# A helical minibinder against a YlxQ family protein

The starting design was a 78-residue minibinder that laid two helices against a YlxQ family RNA-binding protein from Alkalicoccus. All structures and outcomes here were computed predictions, not laboratory measurements.

Target sequence: MNSKQKSLIGLMLRAGALIMGEELAVKAIQTKKAKAVIISKDASENTLKKISDKCNYYKVPLIQTGDRYEIGEALGKEARVVLALTDKGFAEAFMKHEVKSAE

Starting binder: HSEEEDEISEEAEILDELREIFIYFFRFIKSAREIVLQRFPDTPEVEEFMEIFDAILDVIREIMLYLLDQLEEAEEAQ

Backbone model:
């Protein structure tokens, strides 16, 4: 994750536009509250498969980036593996920086 | 003799205070929007209110993103 993405998820948490945790993220995907999902690169194969299958079925963008400790630190929390972004505008801003970083 | 530290601290403090204000405002408008969704029927009038709330949230988000950029810029200028 780049510095902009870290600052942005911290802002999203404060703004009430981010949900933490695998179970809550799955619920957000199924109820269409999730506009995008972030999963750490160090997620287990079972977690990655479960989240990836849900995102694909419900047509929610999935971004795999960072590790659980990097993500947790950016949120001022413990290690986190799965996040759901619940505001479309913030989610689009996050994904825009992911594309630039890949280039 | 420590003017540099004071100037950087003052700018960062102002940017941080503005960020906190707009975070609060964003959450407030979201809460108001949710109340309208829960309490009123799904009519064209209510849909127009939703669009107004969404437009307000869009403006606040752009201000928050602008402030985030300004805060990063201030940190990089150190």
């Amino acid at each position: 994750m780049n510095s902009k993405q870290k600052s942005l998820i911290g802002l999203m948490l404060r703004a009430g536009a981010l949900i933490m945790g695998e179970e809550l993220a799955v619920k957000a995907i199924q109820t269409k509250k999730a506009k995008a999902v972030i999963i750490s690169k160090d997620a287990s194969e079972n977690t990655l498969k479960k989240i990836s299958d849900k995102c694909n079925y419900y047509k929610v963008p999935l971004i795999q980036t960072g590790d659980r400790y990097e993500i947790g630190e950016a949120l001022g929390k413990e290690a986190r593996v799965v996040l759901a972004l619940t505001d479309k505008g913030f989610a689009e801003a996050f994904m825009k920086h992911e594309v630039k970083s890949a280039e | 003799h420590s003017e540099e530290e004071d100037e950087i601290s003052e700018e960062a403090e102002i940017l941080d205070e503005l960020r906190e204000i707009f975070i609060y405002f964003f959450r407030f408008i979201k809460s108001a929007r949710e109340i309208v969704l829960q309490r009123f029927p799904d009519t064209p009038e209510v849909e127009e209110f939703m669009e107004i709330f969404d437009a307000i949230l869009d403006v606040i988000r752009e201000i928050m993103l602008y402030l985030l950029d300004q805060l990063e810029e201030a940190e990089e200028a150190q």

On binder helix 1, Ile23 and Phe26 covered a nonpolar patch formed by target Leu11, Ala15 and Phe90. Binder Glu20 made a salt bridge with target Arg14, while binder Arg27 and Lys30 hydrogen-bonded to the target backbone at Arg14 and Gly16, respectively.

On binder helix 2, Arg61 paired with target Asp87 and lay against Gly89 and Phe90. Binder Met64 and Leu65 also met Phe90, binder Leu68 rested on target Ser7 and Leu8, and binder Asp69 and Glu72 paired with target Lys4.

## The nonpolar patch and its charged rim

The first candidate, E20A, F26L, K30R and L68A, ranked far worse than the start. It could not be placed reliably on the target, perhaps because the alanines removed an acidic partner for target Arg14 and the cover over Leu8.

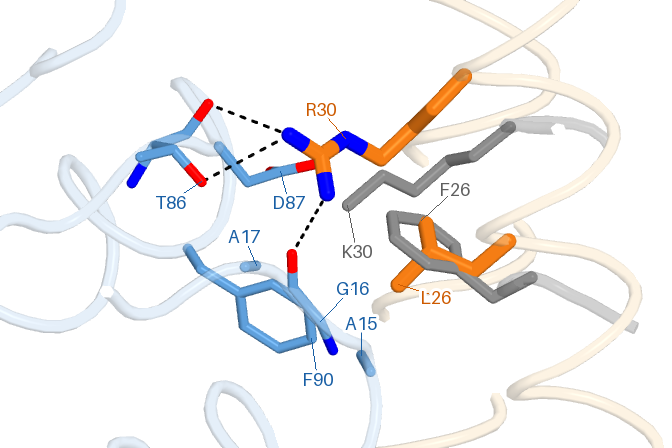
K30R and F26L near target Ala15, Gly16 and Phe90, with old side chains gray, new ones orange and target residues blue. Dashes in these pictures mark polar contacts in a single prediction; the description keeps to bonds found in a majority of the models.

With E20L, F26V, R27Q and L68N, predicted binding was greatly reduced. Binder Gln27 kept the backbone hydrogen bond and Asn68 gained a bond to target Ser7, but binder Leu20 and Val26 only grazed the target. The lost salt bridge and aromatic packing probably outweighed the gains.

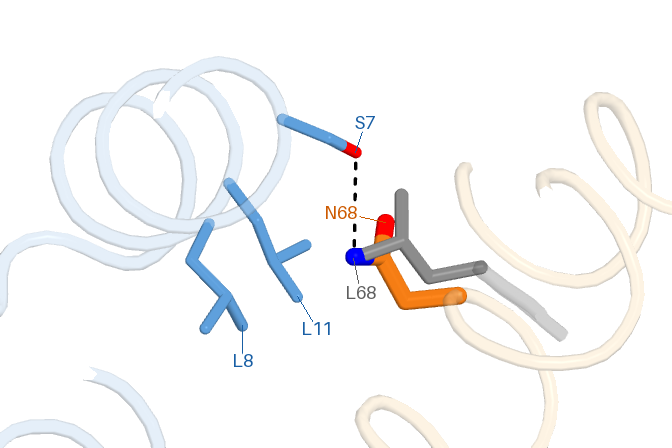
L68N beside target Ser7, Leu8 and Leu11.

R27I with R61K underperformed badly in silico. Binder Ile27 still touched target Ala15, but its side chain could not hydrogen-bond to the backbone. Binder Lys61 kept the salt bridge to target Asp87 while losing Gly89, so conserving charge did not conserve packing.

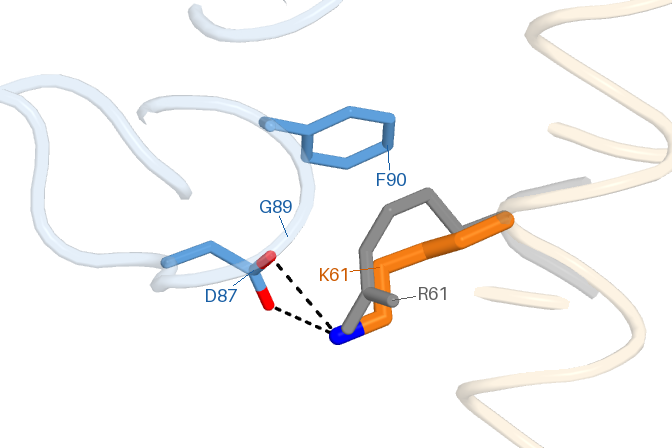
R61K beside target Asp87, Gly89 and Phe90.

D16S, Y24A, E47Q and M64I left predicted binding about unchanged, and the start remained the running best. The first three positions had no consistent target contact, and binder Ile64 covered target Leu11 and Phe90 as methionine had. Binder Lys30 lost its backbone hydrogen bond, which suggested that this bond was dispensable.

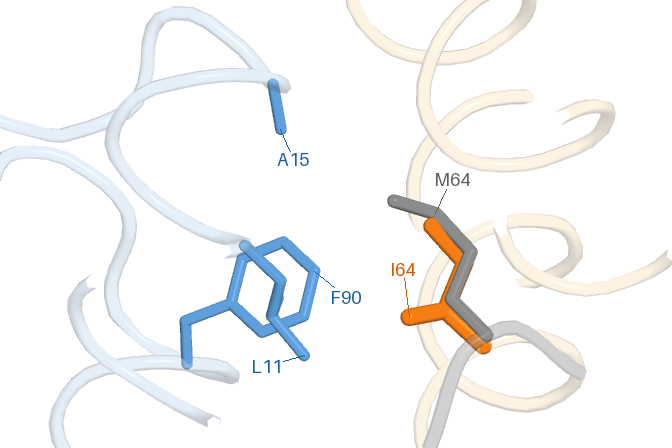
M64I near target Leu11, Ala15 and Phe90.

For E20Y with R61I, predicted affinity was much lower. Binder Tyr20 lay against target Arg14, and binder Ile61 against target Gly89 and Phe90, but neither could form a salt bridge. Packing apparently did not substitute for charge pairing, although binder Leu65 also shifted off target Phe90 and Ala93.

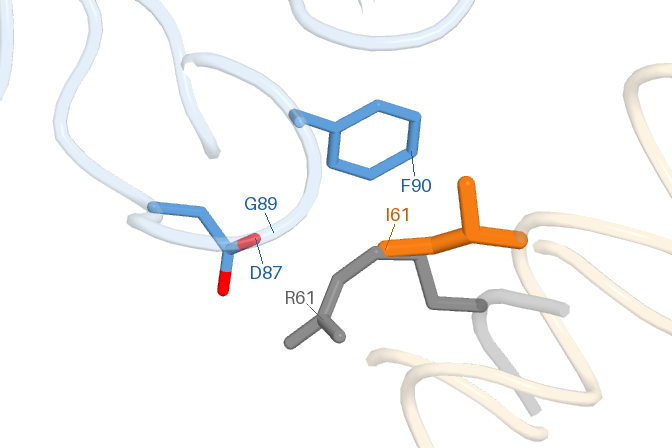
R61I with target Asp87, Gly89 and Phe90.

A candidate carrying E20N, I23Y, R61K and M64F ranked far worse. No dependable binding arrangement emerged. The rings at binder positions 23 and 64 may have crowded target Leu11, and the acid facing target Arg14 was gone.

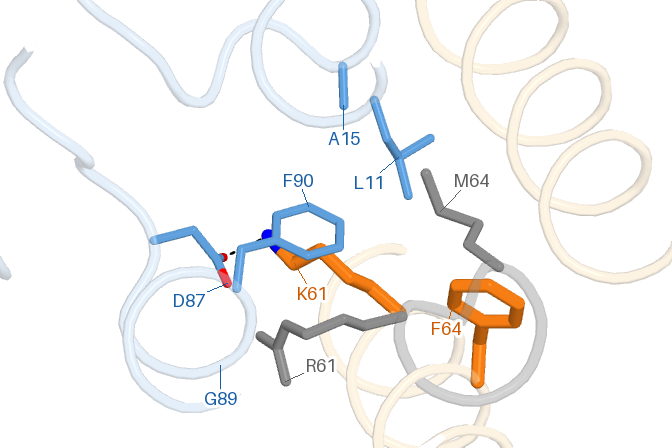
R61K and M64F near target Leu11, Asp87 and Phe90.

E20K, I23W, R61T and M64L were together predicted to be highly damaging. The binder's placement was uncertain, but in the original pose lysine would have faced the like charge of target Arg14, and threonine could not have formed the salt bridge to target Asp87.

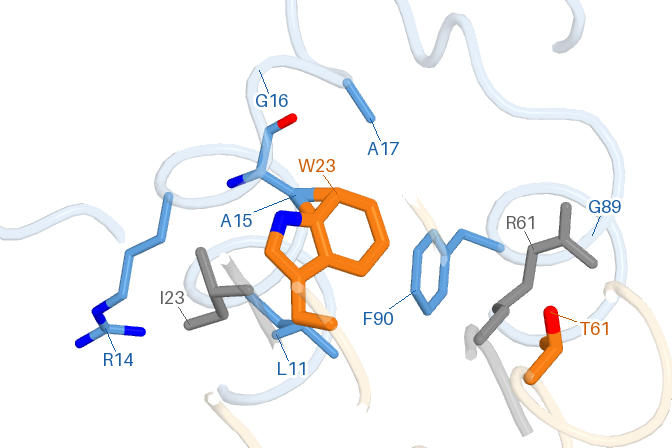
I23W and R61T near target Leu11, Arg14 and Phe90.

The combination of F26L, R27S, M64E and D69N underperformed severely in silico, with no trustworthy pose. One plausible cost was burying binder Glu64 against target Leu11 and Phe90, since nonpolar neighbors cannot replace the water around a charge.

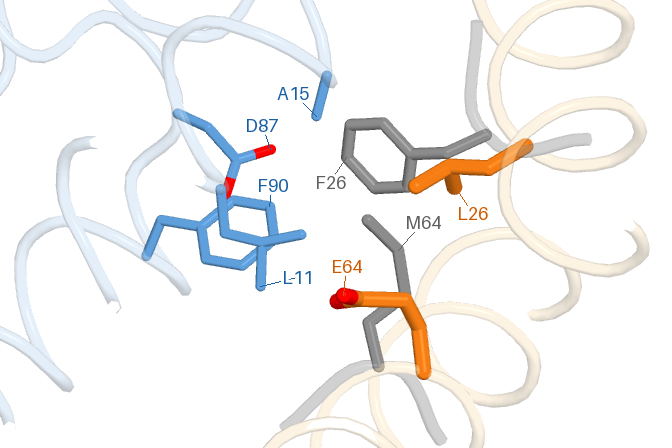
M64E and F26L laid onto the earlier design's pose, near target Leu11, Ala15 and Phe90.

E20W with I23K sharply reduced predicted binding, and the new contacts could not be established. Besides removing the acid, this pair put a positive charge where binder Ile23 had met target Leu11 and Arg14, probably suiting neither neighbor.

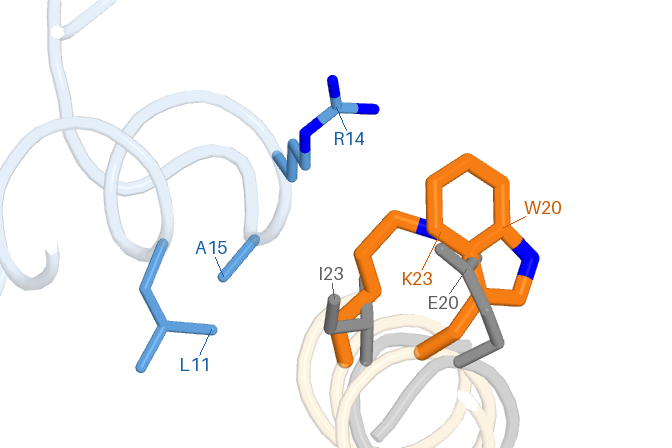
I23K and E20W beside target Leu11, Arg14 and Ala15.

## Helix 2 and the target's first helix

M64V with L68D ranked better than the start. Binder Val64 preserved the packing on target Leu11 and Phe90. Binder Asp68 gave up target Leu8 but formed a salt bridge with Lys4, hydrogen-bonded to Ser7 and touched Leu11. These polar contacts may have helped, though neither replacement was tested alone. Both were carried forward in the new running best.

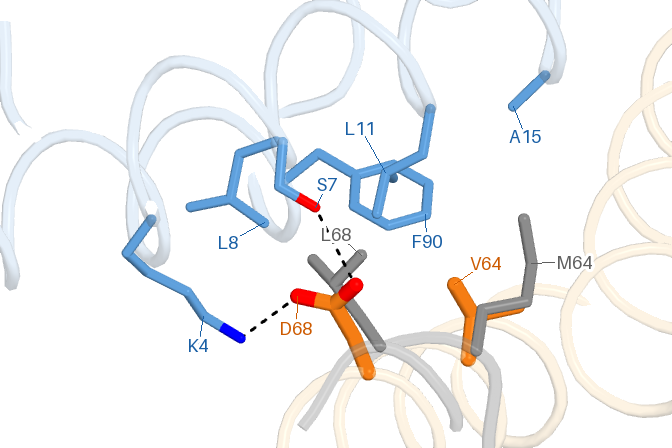
L68D and M64V near target Lys4, Ser7, Leu11 and Phe90.

R61N with D68Q gave much lower predicted affinity than this running best. The binder found no convincing position, plausibly because neutral amides replaced the charged partners of target Asp87 and Lys4 at once.

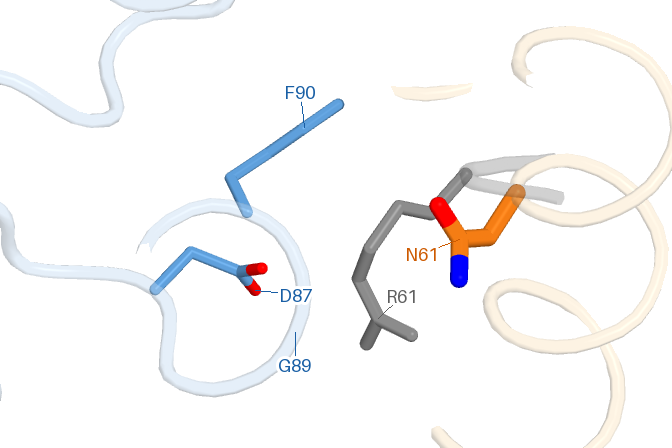
R61N laid onto the earlier design's pose, beside target Asp87, Gly89 and Phe90.

## Packing across both helices

I23Q, Y24M, L65F and D68L ranked far worse, leaving the modelled complex in doubt. Binder Gln23 brought a polar group to the nonpolar patch, and binder Phe65 may have been too bulky for leucine's place against target Phe90 and Ala93.

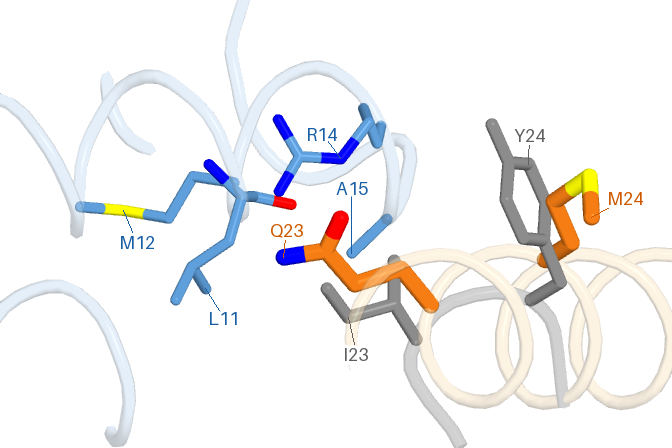
I23Q and Y24M laid onto the earlier design's pose, near target Leu11, Arg14 and Ala15.

The replacements I23M, F26L, K30Y and R61W were predicted to be very damaging. Without a reliable pose the cause was unclear, but the binder had lost both its Phe26 ring and the Arg61 charge that met target Asp87.

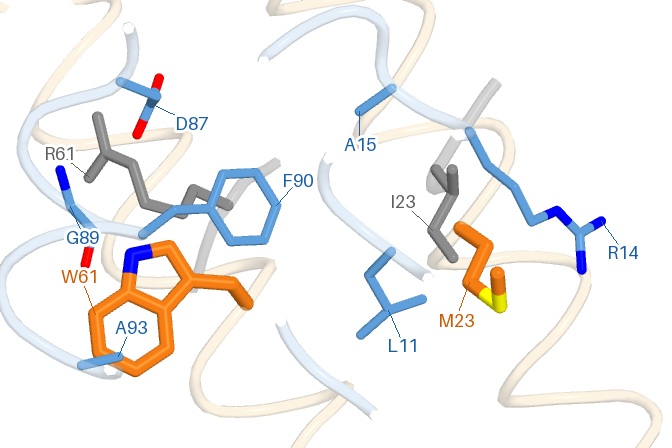
R61W and I23M near target Leu11, Arg14, Asp87 and Phe90.

With L65N, D68Y, D69T and E72D, predicted affinity fell steeply and no clear docking emerged. The likely costs were poorer nonpolar cover of target Phe90 and Ala93 and less negative charge around target Lys4.

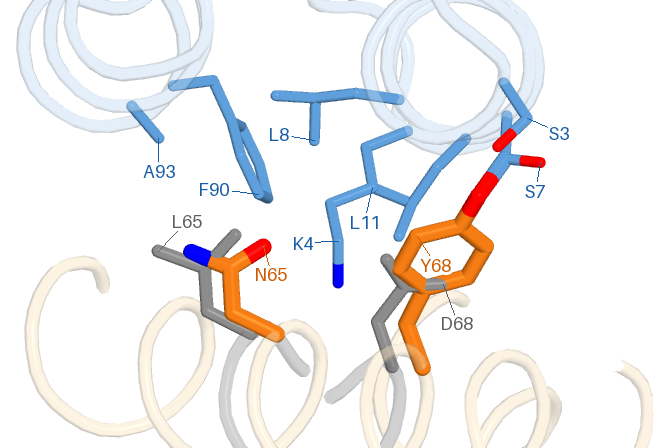
D68Y and L65N near target Lys4, Ser7, Phe90 and Ala93.

## Around target Arg14, Asp87 and Lys4

E20L, Y24D, F26H and E72N strongly underperformed the running best in silico. Binder Asp24 took over the salt bridge to target Arg14 from position 20. However, binder His26 only brushed target Ala15, Asp87 and Phe90, and binder Asn72 touched target Lys4 without charge pairing. The relocated bridge apparently could not compensate.

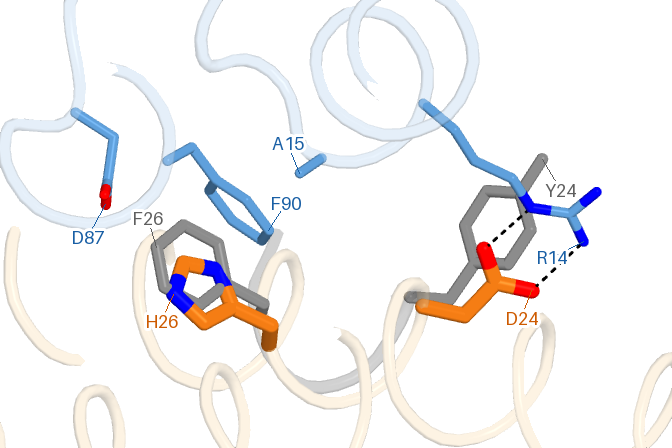
F26H and Y24D near target Arg14, Ala15, Asp87 and Phe90.

R19Q, V64I, D68N and E72R were predicted to be tolerated, ranking about level, and were not kept. Binder Gln19 exchanged a like-charge approach to target Arg14 for a hydrogen bond, and Ile64 packed as valine had. Binder Asn68 and Arg72 lost the salt bridges to target Lys4 but hydrogen-bonded to Ser7 and Ser3, respectively. Gains and losses may have cancelled.

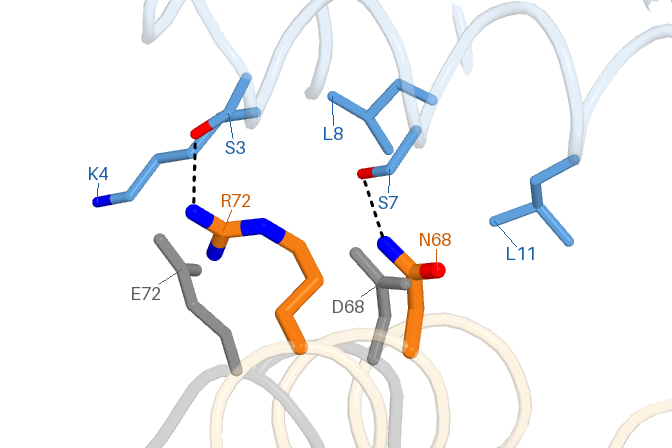
D68N and E72R near target Ser3, Lys4, Ser7 and Leu11.

F26R with K30I ranked far worse. Binder Arg26 gained a salt bridge to target Asp87 but left Ala15, while binder Ile30 rested on target Gly16. Elsewhere, binder Ile23 lost target Leu11, and binder Asp58 approached the like charge of Asp87. The new bridge seemed to come at the expense of the surrounding fit.

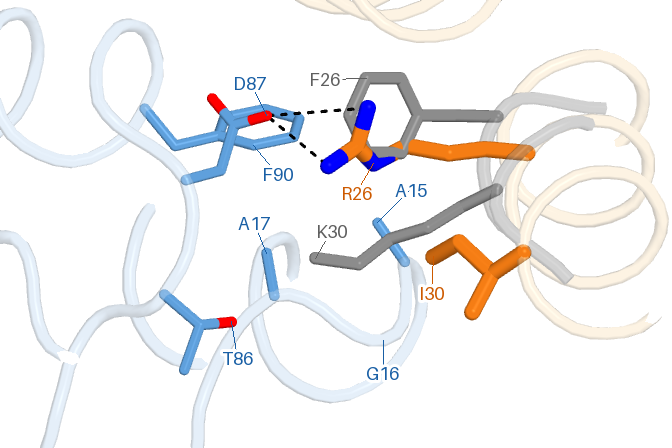
F26R and K30I near target Ala15, Gly16, Asp87 and Phe90.

For F26Y with E72R, predicted binding was reduced. Binder Tyr26 kept its ring on target Ala15 and Phe90 and hydrogen-bonded to Asp87, whereas binder Arg72 put a like charge beside target Lys4. Because E72R had been tolerated in other company, the contacts did not settle which replacement was responsible.

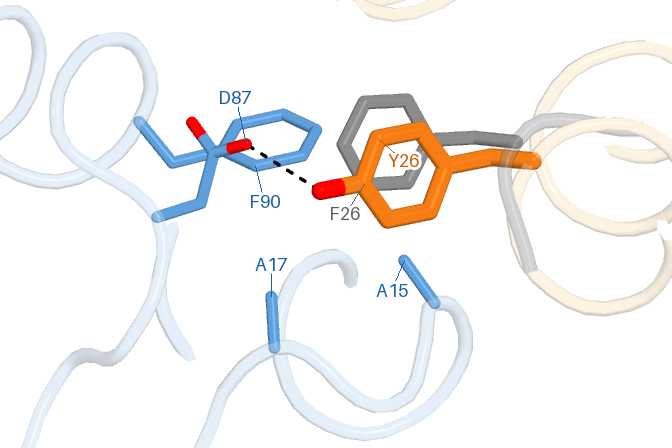
F26Y beside target Ala15, Asp87 and Phe90.

E11L, I23V, V46I and D68V outperformed the running best in silico, and all were kept. Binder positions 11 and 46 made no lasting target contact, and Val23 covered target Leu11, Arg14 and Ala15 as isoleucine had. Binder Val68 leaned on target Lys4, giving up aspartate's salt bridge and hydrogen bond. These contacts did not explain the improvement.

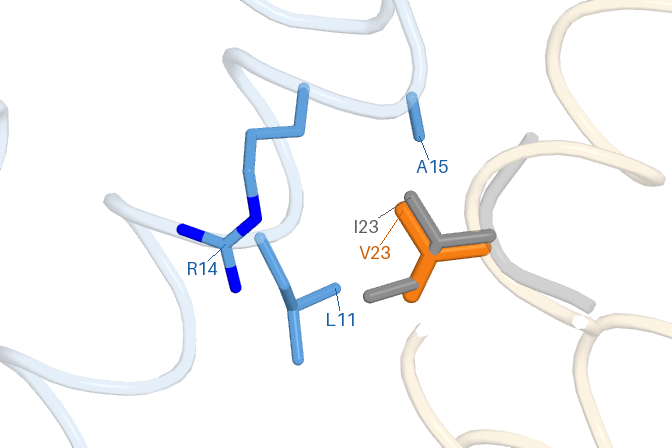
I23V beside target Leu11, Arg14 and Ala15.

## The whole interface

The best design overall carried E11L, I23V, V46I, M64V and L68V relative to the start. It ranked better than the start, and its interface was predicted with confidence.

Final binder: HSEEEDEISELAEILDELREIFVYFFRFIKSAREIVLQRFPDTPEIEEFMEIFDAILDVIREIVLYLVDQLEEAEEAQ

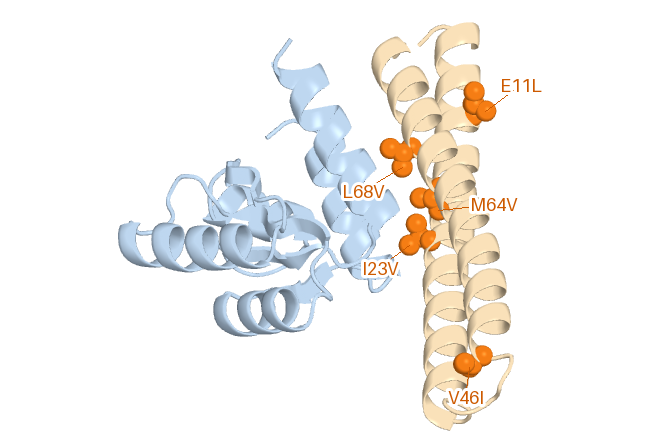
The final complex, with the target pale blue, the binder pale orange and side chains that differ from the start as orange spheres.

The predictions favored a nonpolar center over target Leu11, Ala15 and Phe90: valine or isoleucine at binder position 23, phenylalanine at 26, valine, isoleucine or methionine at 64, and leucine at 65. Around it, they favored binder Glu20 and Arg27 against the side chain and backbone of target Arg14, binder Arg61 against target Asp87, and binder Asp69 and, less strictly, Glu72 near target Lys4. Binder position 68 was more permissive, with both aspartate and valine appearing in improved candidates.

Since replacements always came in groups, these preferences remained inferences. The predictions argued against adding charge, polarity or bulky rings to the center, and against trading the salt bridges of binder Glu20 and Arg61 for packing alone.